# Designing an antibody Fv against RsfS

Our target was the bacterial ribosomal silencing factor RsfS: MSKTVLKNLDLIAQTIYDKKGFNILALDVRDFSTMTDFYVIAEGNIDRHVKSIAKTIEEVMTLGGDELLHIEGIKAPDWLVMDYGEIIIHLFIPELRERYALEQLWQQAKIVDLHINVKEN

We began with this Fv, its VH and VL each numbered sequentially: VH: QVQLVQSGAEVKKPGASVKVSCKASGYTSTSEDINWMRQAPGQGLEWMGWININSGDTTYADKFQGRVTFTLDTSISTAYMELSRLRSDDTAVYYCAREIKLGTWAVLYKWGQGTLVTVSS VL: DVVMTQSPLSLPVTLGQPASISCRSSQSLLITEYFNALHWYLQKPGQSPQLLIYLADNRAWGVPDRFSGSGSGTDFTLKISRVEAEDVGVYYCMQSLQEPFTFGQGTKLEIK

This is the structural model for those sequences.
Amino acid sequence: MSKTVLKNLDLIAQTIYDKKGFNILALDVRDFSTMTDFYVIAEGNIDRHVKSIAKTIEEVMTLGGDELLHIEGIKAPDWLVMDYGEIIIHLFIPELRERYALEQLWQQAKIVDLHINVKEN
Amino acid sequence: QVQLVQSGAEVKKPGASVKVSCKASGYTSTSEDINWMRQAPGQGLEWMGWININSGDTTYADKFQGRVTFTLDTSISTAYMELSRLRSDDTAVYYCAREIKLGTWAVLYKWGQGTLVTVSS
Amino acid sequence: DVVMTQSPLSLPVTLGQPASISCRSSQSLLITEYFNALHWYLQKPGQSPQLLIYLADNRAWGVPDRFSGSGSGTDFTLKISRVEAEDVGVYYCMQSLQEPFTFGQGTKLEIK
């Protein structure tokens, strides 16, 4: 529906990729969830990396006036959650991504085609 | 949120040096560069270079290489630009600006109020 | 260096009418399909520049929705749907794809 939300998904994904985050997945859950419209799930290598990714996402989203409604996991960022209302972002270290496997909860959700620059390395 | 406050106007003679300060206050990020620009009276904007707040690394535009130096005092959240061997055509308003840098691109999202430097004999 | 060329350089506009400013780069500013390293600033009289549009078409926080950006690659446009008195100033496009970061010459918008 809104091109702004889809552009925000690509912007978030590009931010994660540029900060060397990986295994980036976006899910359209509009038909399945009342909590949000989209999930973004990704990984950082270690907790400090996850925190750095989250901080950069927040800075970029603030440029456009997108308010961070809630954030969890700043003190223990092996799993960090950012709530933007229409988008909820989950950042994990690899061990916790595998352990919680959140994408399995939404197996019927459509994978969003993300348009990010991944040509280099 | 983020504010950049620059030092006051200065009058200098040709051949002198000037040092302009740029103090960050309010809610700030520590992962960004401070960029410096200038604007001669009645003219457009010219980029002079940047300094990284965390590493102290600098880049200077070729035109200013050898005459400009950027430094930091992190204890008071202040960046400095020093321009030496001043000429009358260095008369301009000098701006600092904070950037968000993402991989291969950057946005100058907050600018200081400017510092007029007048160089006259 | 990437050369940024704005037109027009002077733009007298009647209050309430639309305005359009063009910016052309000497090389492509594409980062991705949706993102270009092209930003628009407004410098109101006596003030420092303020960010209006980032990444070609994203309005910065607090910027009225009468401002819009468009374009890709080398050709970009800033539009104001209905000019208001507070819109007076000089508009600059800026590229940040490669150093040195470069600005257009500026477009002075005035109420006629």
């Amino acid at each position: 529906m809104s091109k702004t939300v889809l552009k925000n998904l690509d912007l978030i994904a590009q931010t994660i990729y540029d900060k060397k985050g990986f295994n980036i997945l976006a899910l359209d859950v509009r038909d399945f969830s009342t909590m949000t419209d989209f999930y973004v799930i990704a990984e950082g290598n270690i907790d400090r990396h996850v925190k750095s990714i989250a901080k950069t996402i927040e800075e970029v989203m603030t440029l456009g006036g997108d308010e961070l409604l809630h954030i969890e996991g700043i003190k223990a960022p092996d799993w960090l959650v950012m709530d933007y209302g229409e988008i909820i972002i989950h950042l994990f270290i690899p061990e916790l991504r595998e352990r919680y496997a959140l994408e399995q909860l939404w197996q019927q959700a459509k994978i969003v085609d993300l348009h990010i620059n991944v040509k280099e390395n | 949120q983020v504010q950049l406050v620059q030092s006051g106007a200065e009058v200098k003679k040709p051949g002198a040096s000037v040092k302009v300060s740029c103090k960050a206050s309010g809610y700030t990020s520590t992962s960004e560069d401070i960029n410096w620009m200038r604007q001669a009276p009645g003219q457009g904007l010219e980029w002079m270079g940047w300094i990284n707040i965390n590493s102290g690394d600098t880049t200077y535009a070729d035109k200013f290489q050898g005459r400009v130096t950027f430094t930091l005092d992190t204890s008071i959240s202040t960046a400095y630009m020093e321009l030496s061997r001043l000429r009358s055509d260095d008369t301009a308003v000098y701006y600092c600006a904070r950037e968000i840098k993402l991989g291969t691109w950057a946005v100058l999202y907050k600018w200081g109020q400017g510092t007029l430097v007048t160089v006259s004999s | 260096d990437v050369v940024m060329t704005q037109s027009p350089l002077s733009l007298p506009v009647t209050l309430g009418q639309p305005a359009s400013i063009s910016c052309r780069s000497s090389q492509s500013l594409l980062i991705t399909e949706y993102f270009n390293a092209l930003h628009w600033y407004l410098q109101k009289p006596g003030q420092s520049p303020q960010l209006l549009i980032y990444l070609a078409d994203n309005r910065a926080w607090g910027v009225p929705d009468r401002f819009s950006g468009s374009g890709s690659g080398t050709d970009f446009t800033l539009k104001i749907s209905r000019v208001e008195a507070e819109d007076v100033g000089v508009y600059y496009c800026m590229q940040s794809l490669q150093e040195p970061f470069t600005f257009g010459q500026g477009t002075k918008l005035e109420i006629k």

All structures and outcomes here were predicted rather than measured, and real binding may differ.

## Variant 1

We opened with VH Tyr109→Leu in CDR-H3, VL Ile31→His in CDR-L1 and VL Ala60→Leu in CDR-L2. The result was a large predicted loss. VH Tyr109 had rested on the target's helical Leu63, which VL Ala60 only grazed, and VL Ile31 had made a backbone hydrogen bond to target Asn117. The variant could not be placed reliably on RsfS, so we could not tell which substitution did the damage.

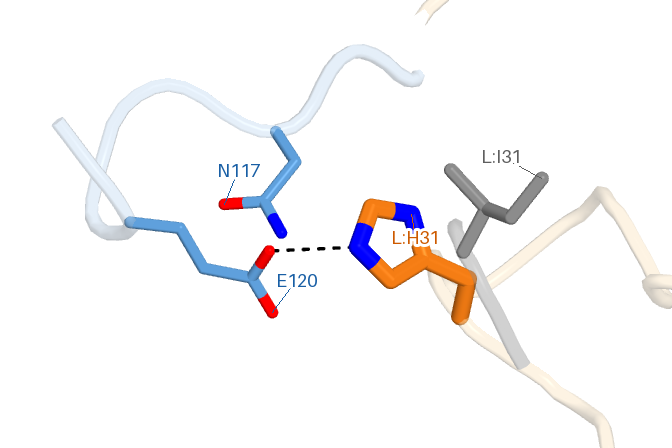
VL Ile31→His is shown near target Asn117 and Glu120, with the old side chain gray, the new one orange and target residues blue. Each close-up shows one of several predicted models, with close polar atoms joined by dashes; the text goes by what most predictions agree on, which may be fewer bonds.

## Variant 2

Next came VH Ala106→Ser in CDR-H3, which left the prediction essentially unchanged. Neither residue kept a lasting contact with RsfS, so the added hydroxyl apparently found no partner there. We stayed with the starting design.

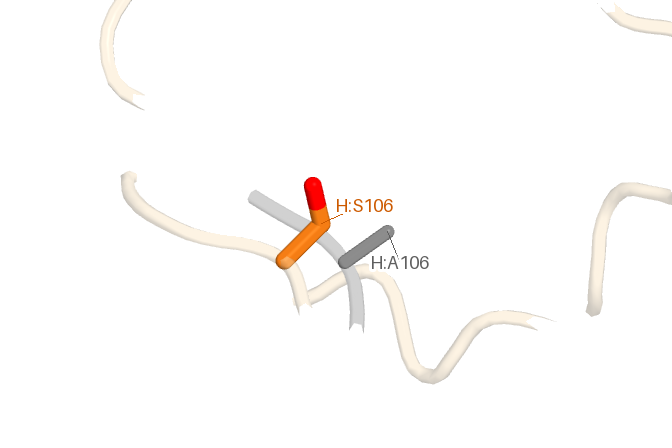
VH Ala106→Ser is shown with no target residue near enough to draw.

## Variant 3

In CDR-H1, VH Glu32→Asn was computed to be about neutral and was not kept. The glutamate had made no steady contact, while the asparagine just brushed target Glu59. You might have expected a benefit from removing a negative charge near an acidic residue, but this position was probably too peripheral for that to matter.

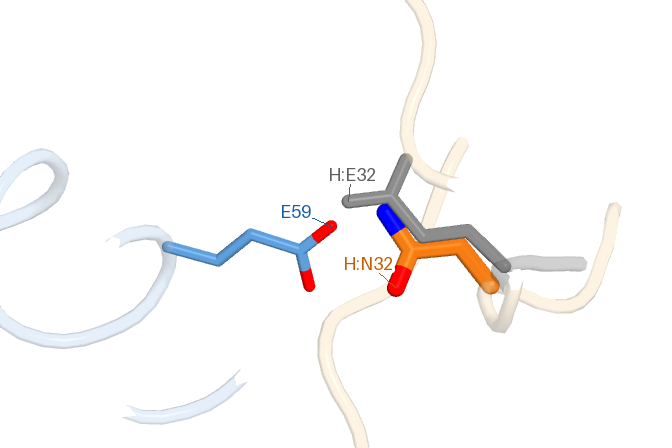
VH Glu32→Asn appears beside target Glu59.

## Variant 4

With VL Trp61→Gln in CDR-L2, the modelled interface neither improved nor deteriorated. Both residues made a backbone-to-backbone hydrogen bond with target Leu63 and lay against target Gly65, just past the end of the helix. A main-chain bond needs no particular side chain, which may explain why the large indole ring was dispensable. Tryptophan stayed for now.

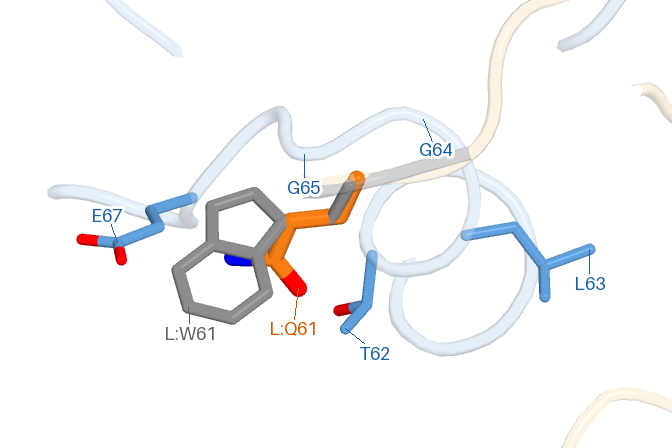
VL Trp61→Gln is shown with target Thr62, Leu63, Gly64, Gly65 and Glu67.

## Variant 5

Back in CDR-H1, VH Ser29→Gln brought no appreciable predicted gain or loss. Serine had grazed target Glu59, and the longer glutamine grazed target Lys55 instead, one turn along the helix. One marginal contact had replaced another, and we kept the serine.

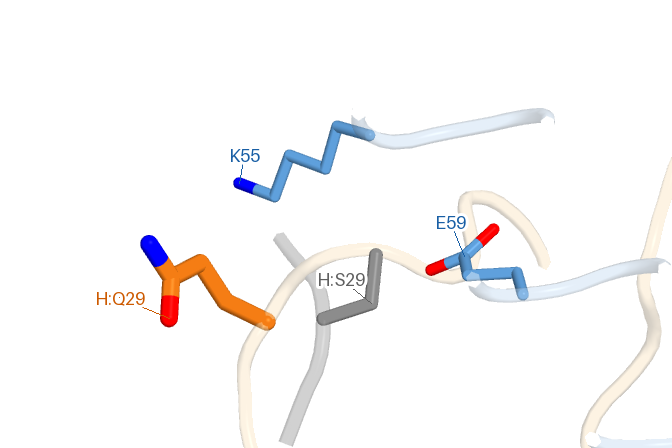
VH Ser29→Gln appears with target Lys55 and Glu59.

## Variant 6

VL Thr32→Leu in CDR-L1 was computed to be strongly unfavorable. Threonine had nestled against Ile116 and Asn117 in the target's C-terminal loop, and with leucine no dependable complex emerged. Because this was a single substitution, we could assign the loss to it. Leucine is longer and lacks a hydroxyl, so a plausible reading was that this spot suited a compact, partly polar residue.

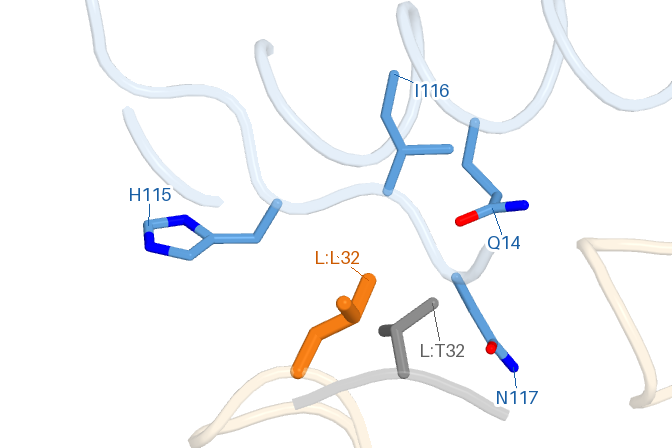
VL Thr32→Leu is shown among target Gln14, His115, Ile116 and Asn117.

## Variant 7

This variant combined VH Glu32→Ser in CDR-H1, VL Phe35→Tyr in CDR-L1 and VL Tyr54→Phe in the framework. It was expected to be a much weaker binder, leaving the start as the best design so far.

VL Phe35 had leaned on target Asp10 and Leu11. VL Tyr54 had covered target Leu63 and Gly64 and hydrogen-bonded to the latter's backbone. The aromatic swaps looked conservative, yet one added a hydroxyl at a packed site and the other removed a likely hydrogen-bond donor. Either could have hurt, but without a trustworthy structure or separate variants, the cause stayed open.

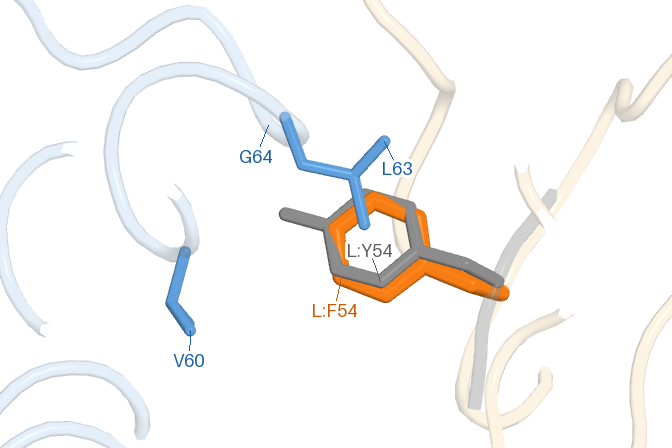
VL Tyr54→Phe is shown with target Val60, Leu63 and Gly64.

## Variant 8

With VL Asn58→Ser in CDR-L2, the modelled interface improved. Asparagine had scarcely reached target Lys7, whereas serine formed a hydrogen bond with it.

Things also moved farther away. VH Thr104 gained a hydrogen bond to target Asp18, and VL Glu33 settled against target His115, while VH Leu102 and VH Val107 left target Val60 and Leu63, respectively. The benefit may therefore have reflected both the local bond and a wider adjustment. This became the best design so far.

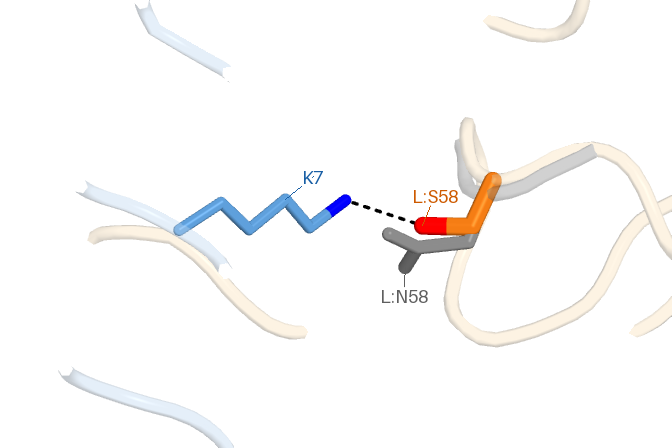
VL Asn58→Ser appears next to target Lys7.

## Variant 9

On that background came VH Thr104→Ala in CDR-H3, VL Ile31→Val and VL Ser58→Asp. Together they were computed to be unfavorable, and none was retained.

Alanine lost the threonine's hydrogen bond to target Asp18 and only skimmed target Asn117 and Lys119. Valine still lay against Asn117, but without the backbone hydrogen bond. Aspartate did form a salt bridge with target Lys7, and packing was reshuffled elsewhere. The lost hydrogen bonds may have outweighed the new charge pair, although the effects could not be separated.

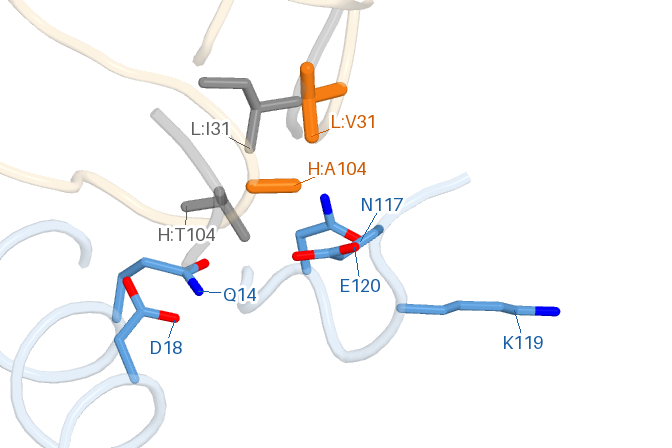
VH Thr104→Ala and VL Ile31→Val are shown with target Gln14, Asp18, Asn117, Lys119 and Glu120.

## Variant 10

We then saw VH Tyr27→Trp in CDR-H1 together with VL Tyr34→Trp and VL Phe35→Arg in CDR-L1. The predicted loss was large, and the variant was dropped.

VH Tyr27 had lightly touched target Lys55 and Glu59. The VL rings had been more involved, with Tyr34 against target Asp10 and His115, and Phe35 against target Lys7, Asp10 and Leu11. No convincing arrangement was found afterward. Arginine would have brought positive charge beside a lysine and a hydrophobic leucine, making it a reasonable suspect, though the bulkier tryptophans could also have interfered.

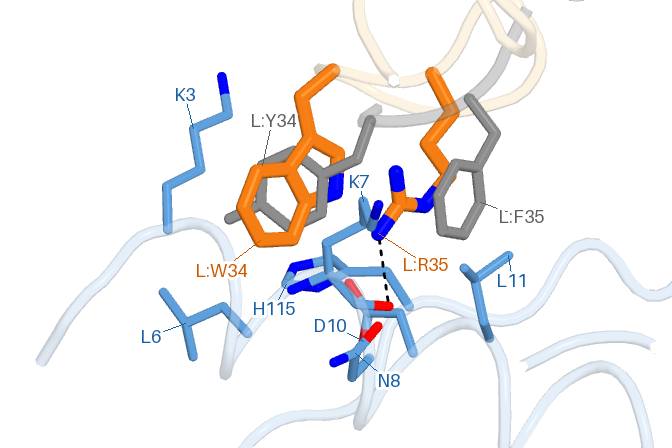
VL Phe35→Arg and VL Tyr34→Trp appear with target residues including Lys7, Asp10, Leu11 and His115.

## Variant 11

Here we had VH Ile100→Leu in CDR-H3, VL Leu30→Arg in CDR-L1 and VL Trp61→Asn. This variant was expected to be a stronger binder, and all three substitutions were carried forward.

Where the isoleucine had lain on target Leu63, leucine met target Glu59 and Val60, perhaps because its different branching suited the helix surface. VL position 30 had no steady target contact before or after, and VL Asn61 preserved the backbone bond to target Leu63 and the contact with Gly65. Elsewhere, VH Thr104 added a backbone hydrogen bond to target Asp18. The visible changes centered on CDR-H3, but no single substitution could take the credit.

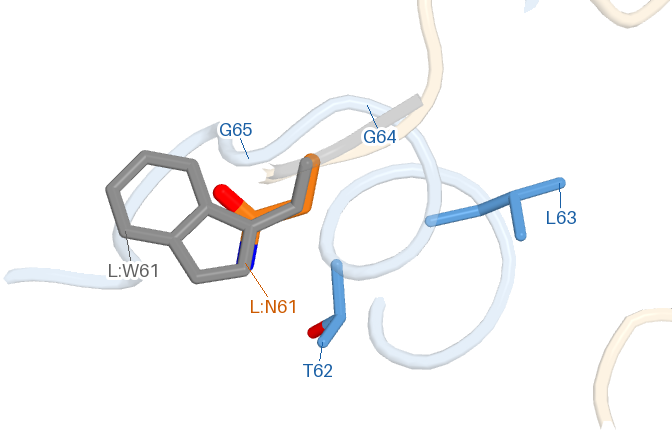
VL Trp61→Asn is shown beside target Thr62, Leu63, Gly64 and Gly65.

## Variant 12

VH Gly103→Lys in CDR-H3 gave a predicted gain and became part of the best design so far. Glycine had offered a backbone hydrogen bond to target Lys119. Lysine hydrogen-bonded to the backbone of that residue and also lay against target Asp18 and Asn121.

Its length apparently let it span the helix and the C-terminal loop, and its positive charge probably suited the nearby aspartate. The gain came despite the loss of a hydrogen bond between VH Tyr27 and target Lys55.

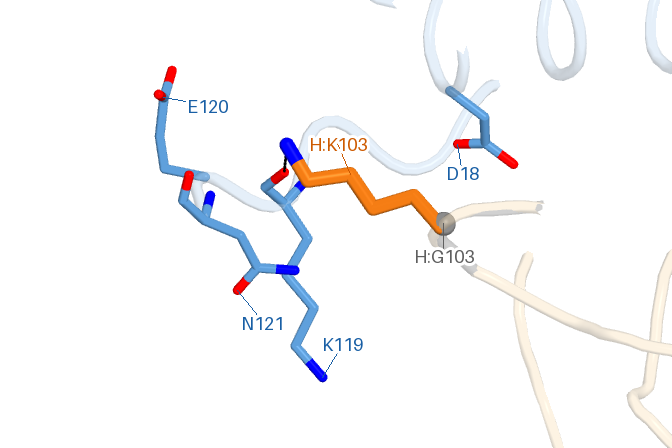
VH Gly103→Lys appears with target Asp18, Lys119, Glu120 and Asn121.

## Variant 13

After VH Ser29→His, the modelled interface was about as good as before. Serine's faint contact with target Glu59 disappeared, and histidine found no stable replacement. As with glutamine earlier, this suggested that the position contributed little. Serine remained.

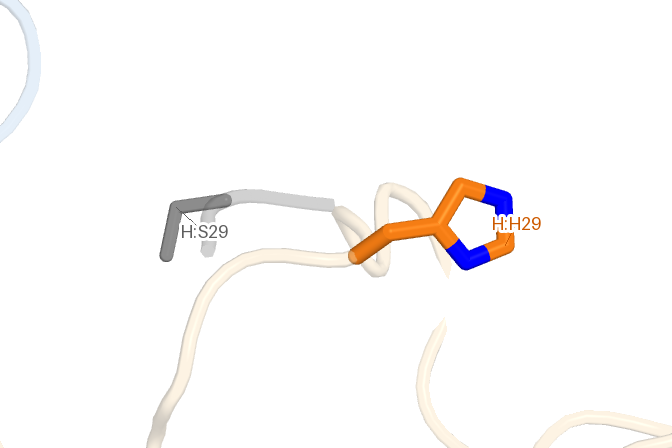
VH Ser29→His is shown with the old binder laid onto the new pose and no target residue close enough to draw.

## Variant 14

With VH Tyr109→Gly, the modelled interface deteriorated sharply. The tyrosine had covered target Leu63, while glycine made no lasting contact, and the Fv shifted on the target. VH Lys103 came away from target Asn121, and VH Thr104 lost both its backbone bond to target Asp18 and its packing against Asn117. The ring thus seemed to brace CDR-H3 as well as touch the target, and we kept it.

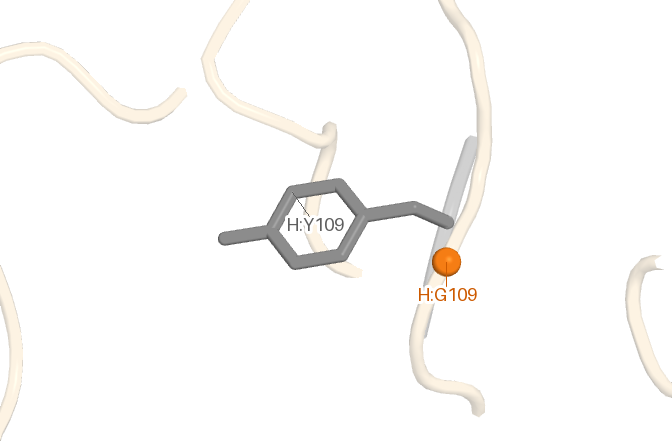
VH Tyr109→Gly is shown with the old binder superimposed on the new pose and no target residue within drawing range.

## Variant 15

VL Leu55→Trp in CDR-L2 was computed to be highly unfavorable and was discarded. Locally it looked attractive, since leucine had hardly touched target Leu11 and tryptophan sat against it.

However, CDR-H3 changed partners. VH Leu102 moved from target Asp18 to Thr15, VH Trp105 met target Leu11 and Gln14, and VH Thr104 lost its hydrogen bonds to Asp18. The extra bulk apparently bought packing at the cost of more valuable polar contacts.

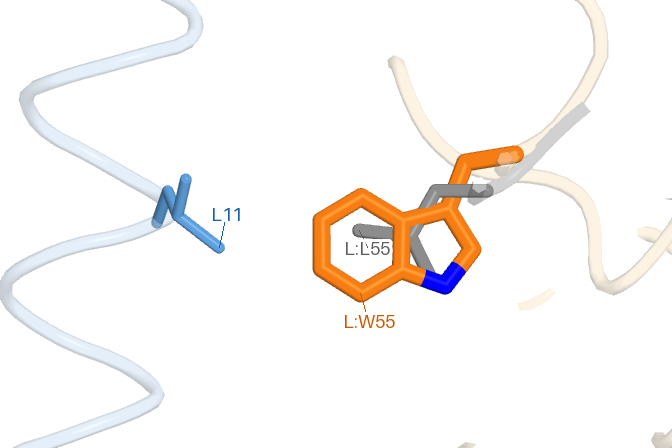
VL Leu55→Trp appears beside target Leu11.

## Variant 16

VH Leu102→Asp in CDR-H3, VL Ile31→Leu in CDR-L1 and VL Asp57→Phe in CDR-L2 together produced a large predicted loss. VH Leu102 had rested on target Asp18, VL Ile31 had held target Asn117 through packing and a backbone bond, and VL Asp57 had formed a salt bridge with target Lys7.

The new complex was too uncertain to read. Placing an acid beside Asp18 and removing the charged partner of Lys7 were both plausible causes, but neither was tested alone.

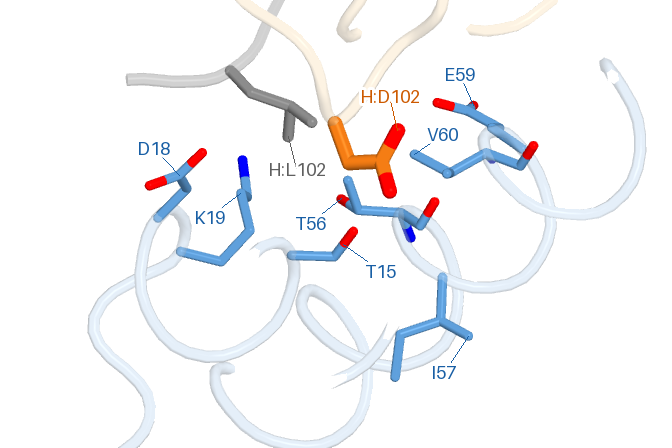
VH Leu102→Asp is shown with the variant laid onto the earlier design's pose, near target residues including Thr15, Asp18, Lys19 and Val60.

## What RsfS wanted from a binder

The best design overall was variant 12: VH: QVQLVQSGAEVKKPGASVKVSCKASGYTSTSEDINWMRQAPGQGLEWMGWININSGDTTYADKFQGRVTFTLDTSISTAYMELSRLRSDDTAVYYCARELKLKTWAVLYKWGQGTLVTVSS VL: DVVMTQSPLSLPVTLGQPASISCRSSQSLRITEYFNALHWYLQKPGQSPQLLIYLADSRANGVPDRFSGSGSGTDFTLKISRVEAEDVGVYYCMQSLQEPFTFGQGTKLEIK

It carried VH Ile100→Leu and Gly103→Lys, with VL Leu30→Arg, Asn58→Ser and Trp61→Asn. Its interface was confidently modelled, and it was expected to be a much stronger binder than the start.

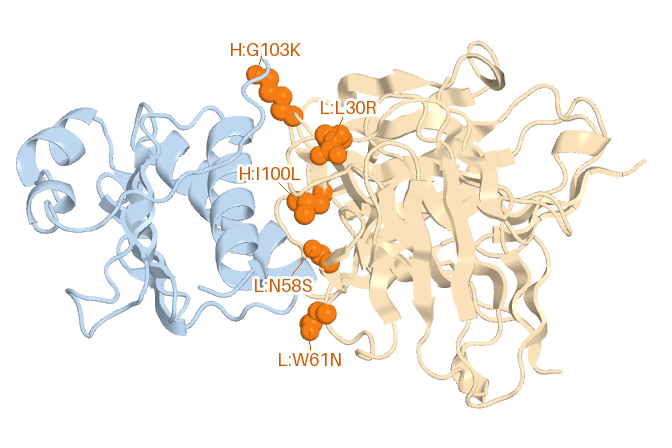
The final complex is shown with RsfS pale blue, the Fv pale orange and the side chains that differ from the start as orange spheres.

So what did the predictions favor? Around target Glu59, Val60 and Leu63, they favored hydrophobic and aromatic cover from VH Leu100, VH Tyr109 and VL Tyr54, the last also bonding to the backbone of target Gly64. VL position 61 bonded through its main chain and accepted quite different side chains.

At target Asp18 and the C-terminal loop, they favored hydrogen-bonding partners: a long, positive VH Lys103 and a small, hydroxyl-bearing VH Thr104, with nonpolar VH Leu102 alongside. VL Ile31 and compact VL Thr32 held target Asn117, while VL Glu33 bonded to target His115.

Around target Lys7, Asp10 and Leu11, the favored design used aromatic VL Tyr34 and Phe35 and acidic VL Asp57. Serine was favorable at VL position 58, although its bond to Lys7 was not among the final design's main contacts.

The clearest things to avoid were stripping the side chain from VH Tyr109, putting leucine at VL position 32 and putting tryptophan at VL position 55. Changes at the fringe, at VH positions 29, 32 and 106, made little difference on their own. Above all, the predictions favored adding contacts while keeping the hydrogen bonds to target Asp18 and Asn117 intact.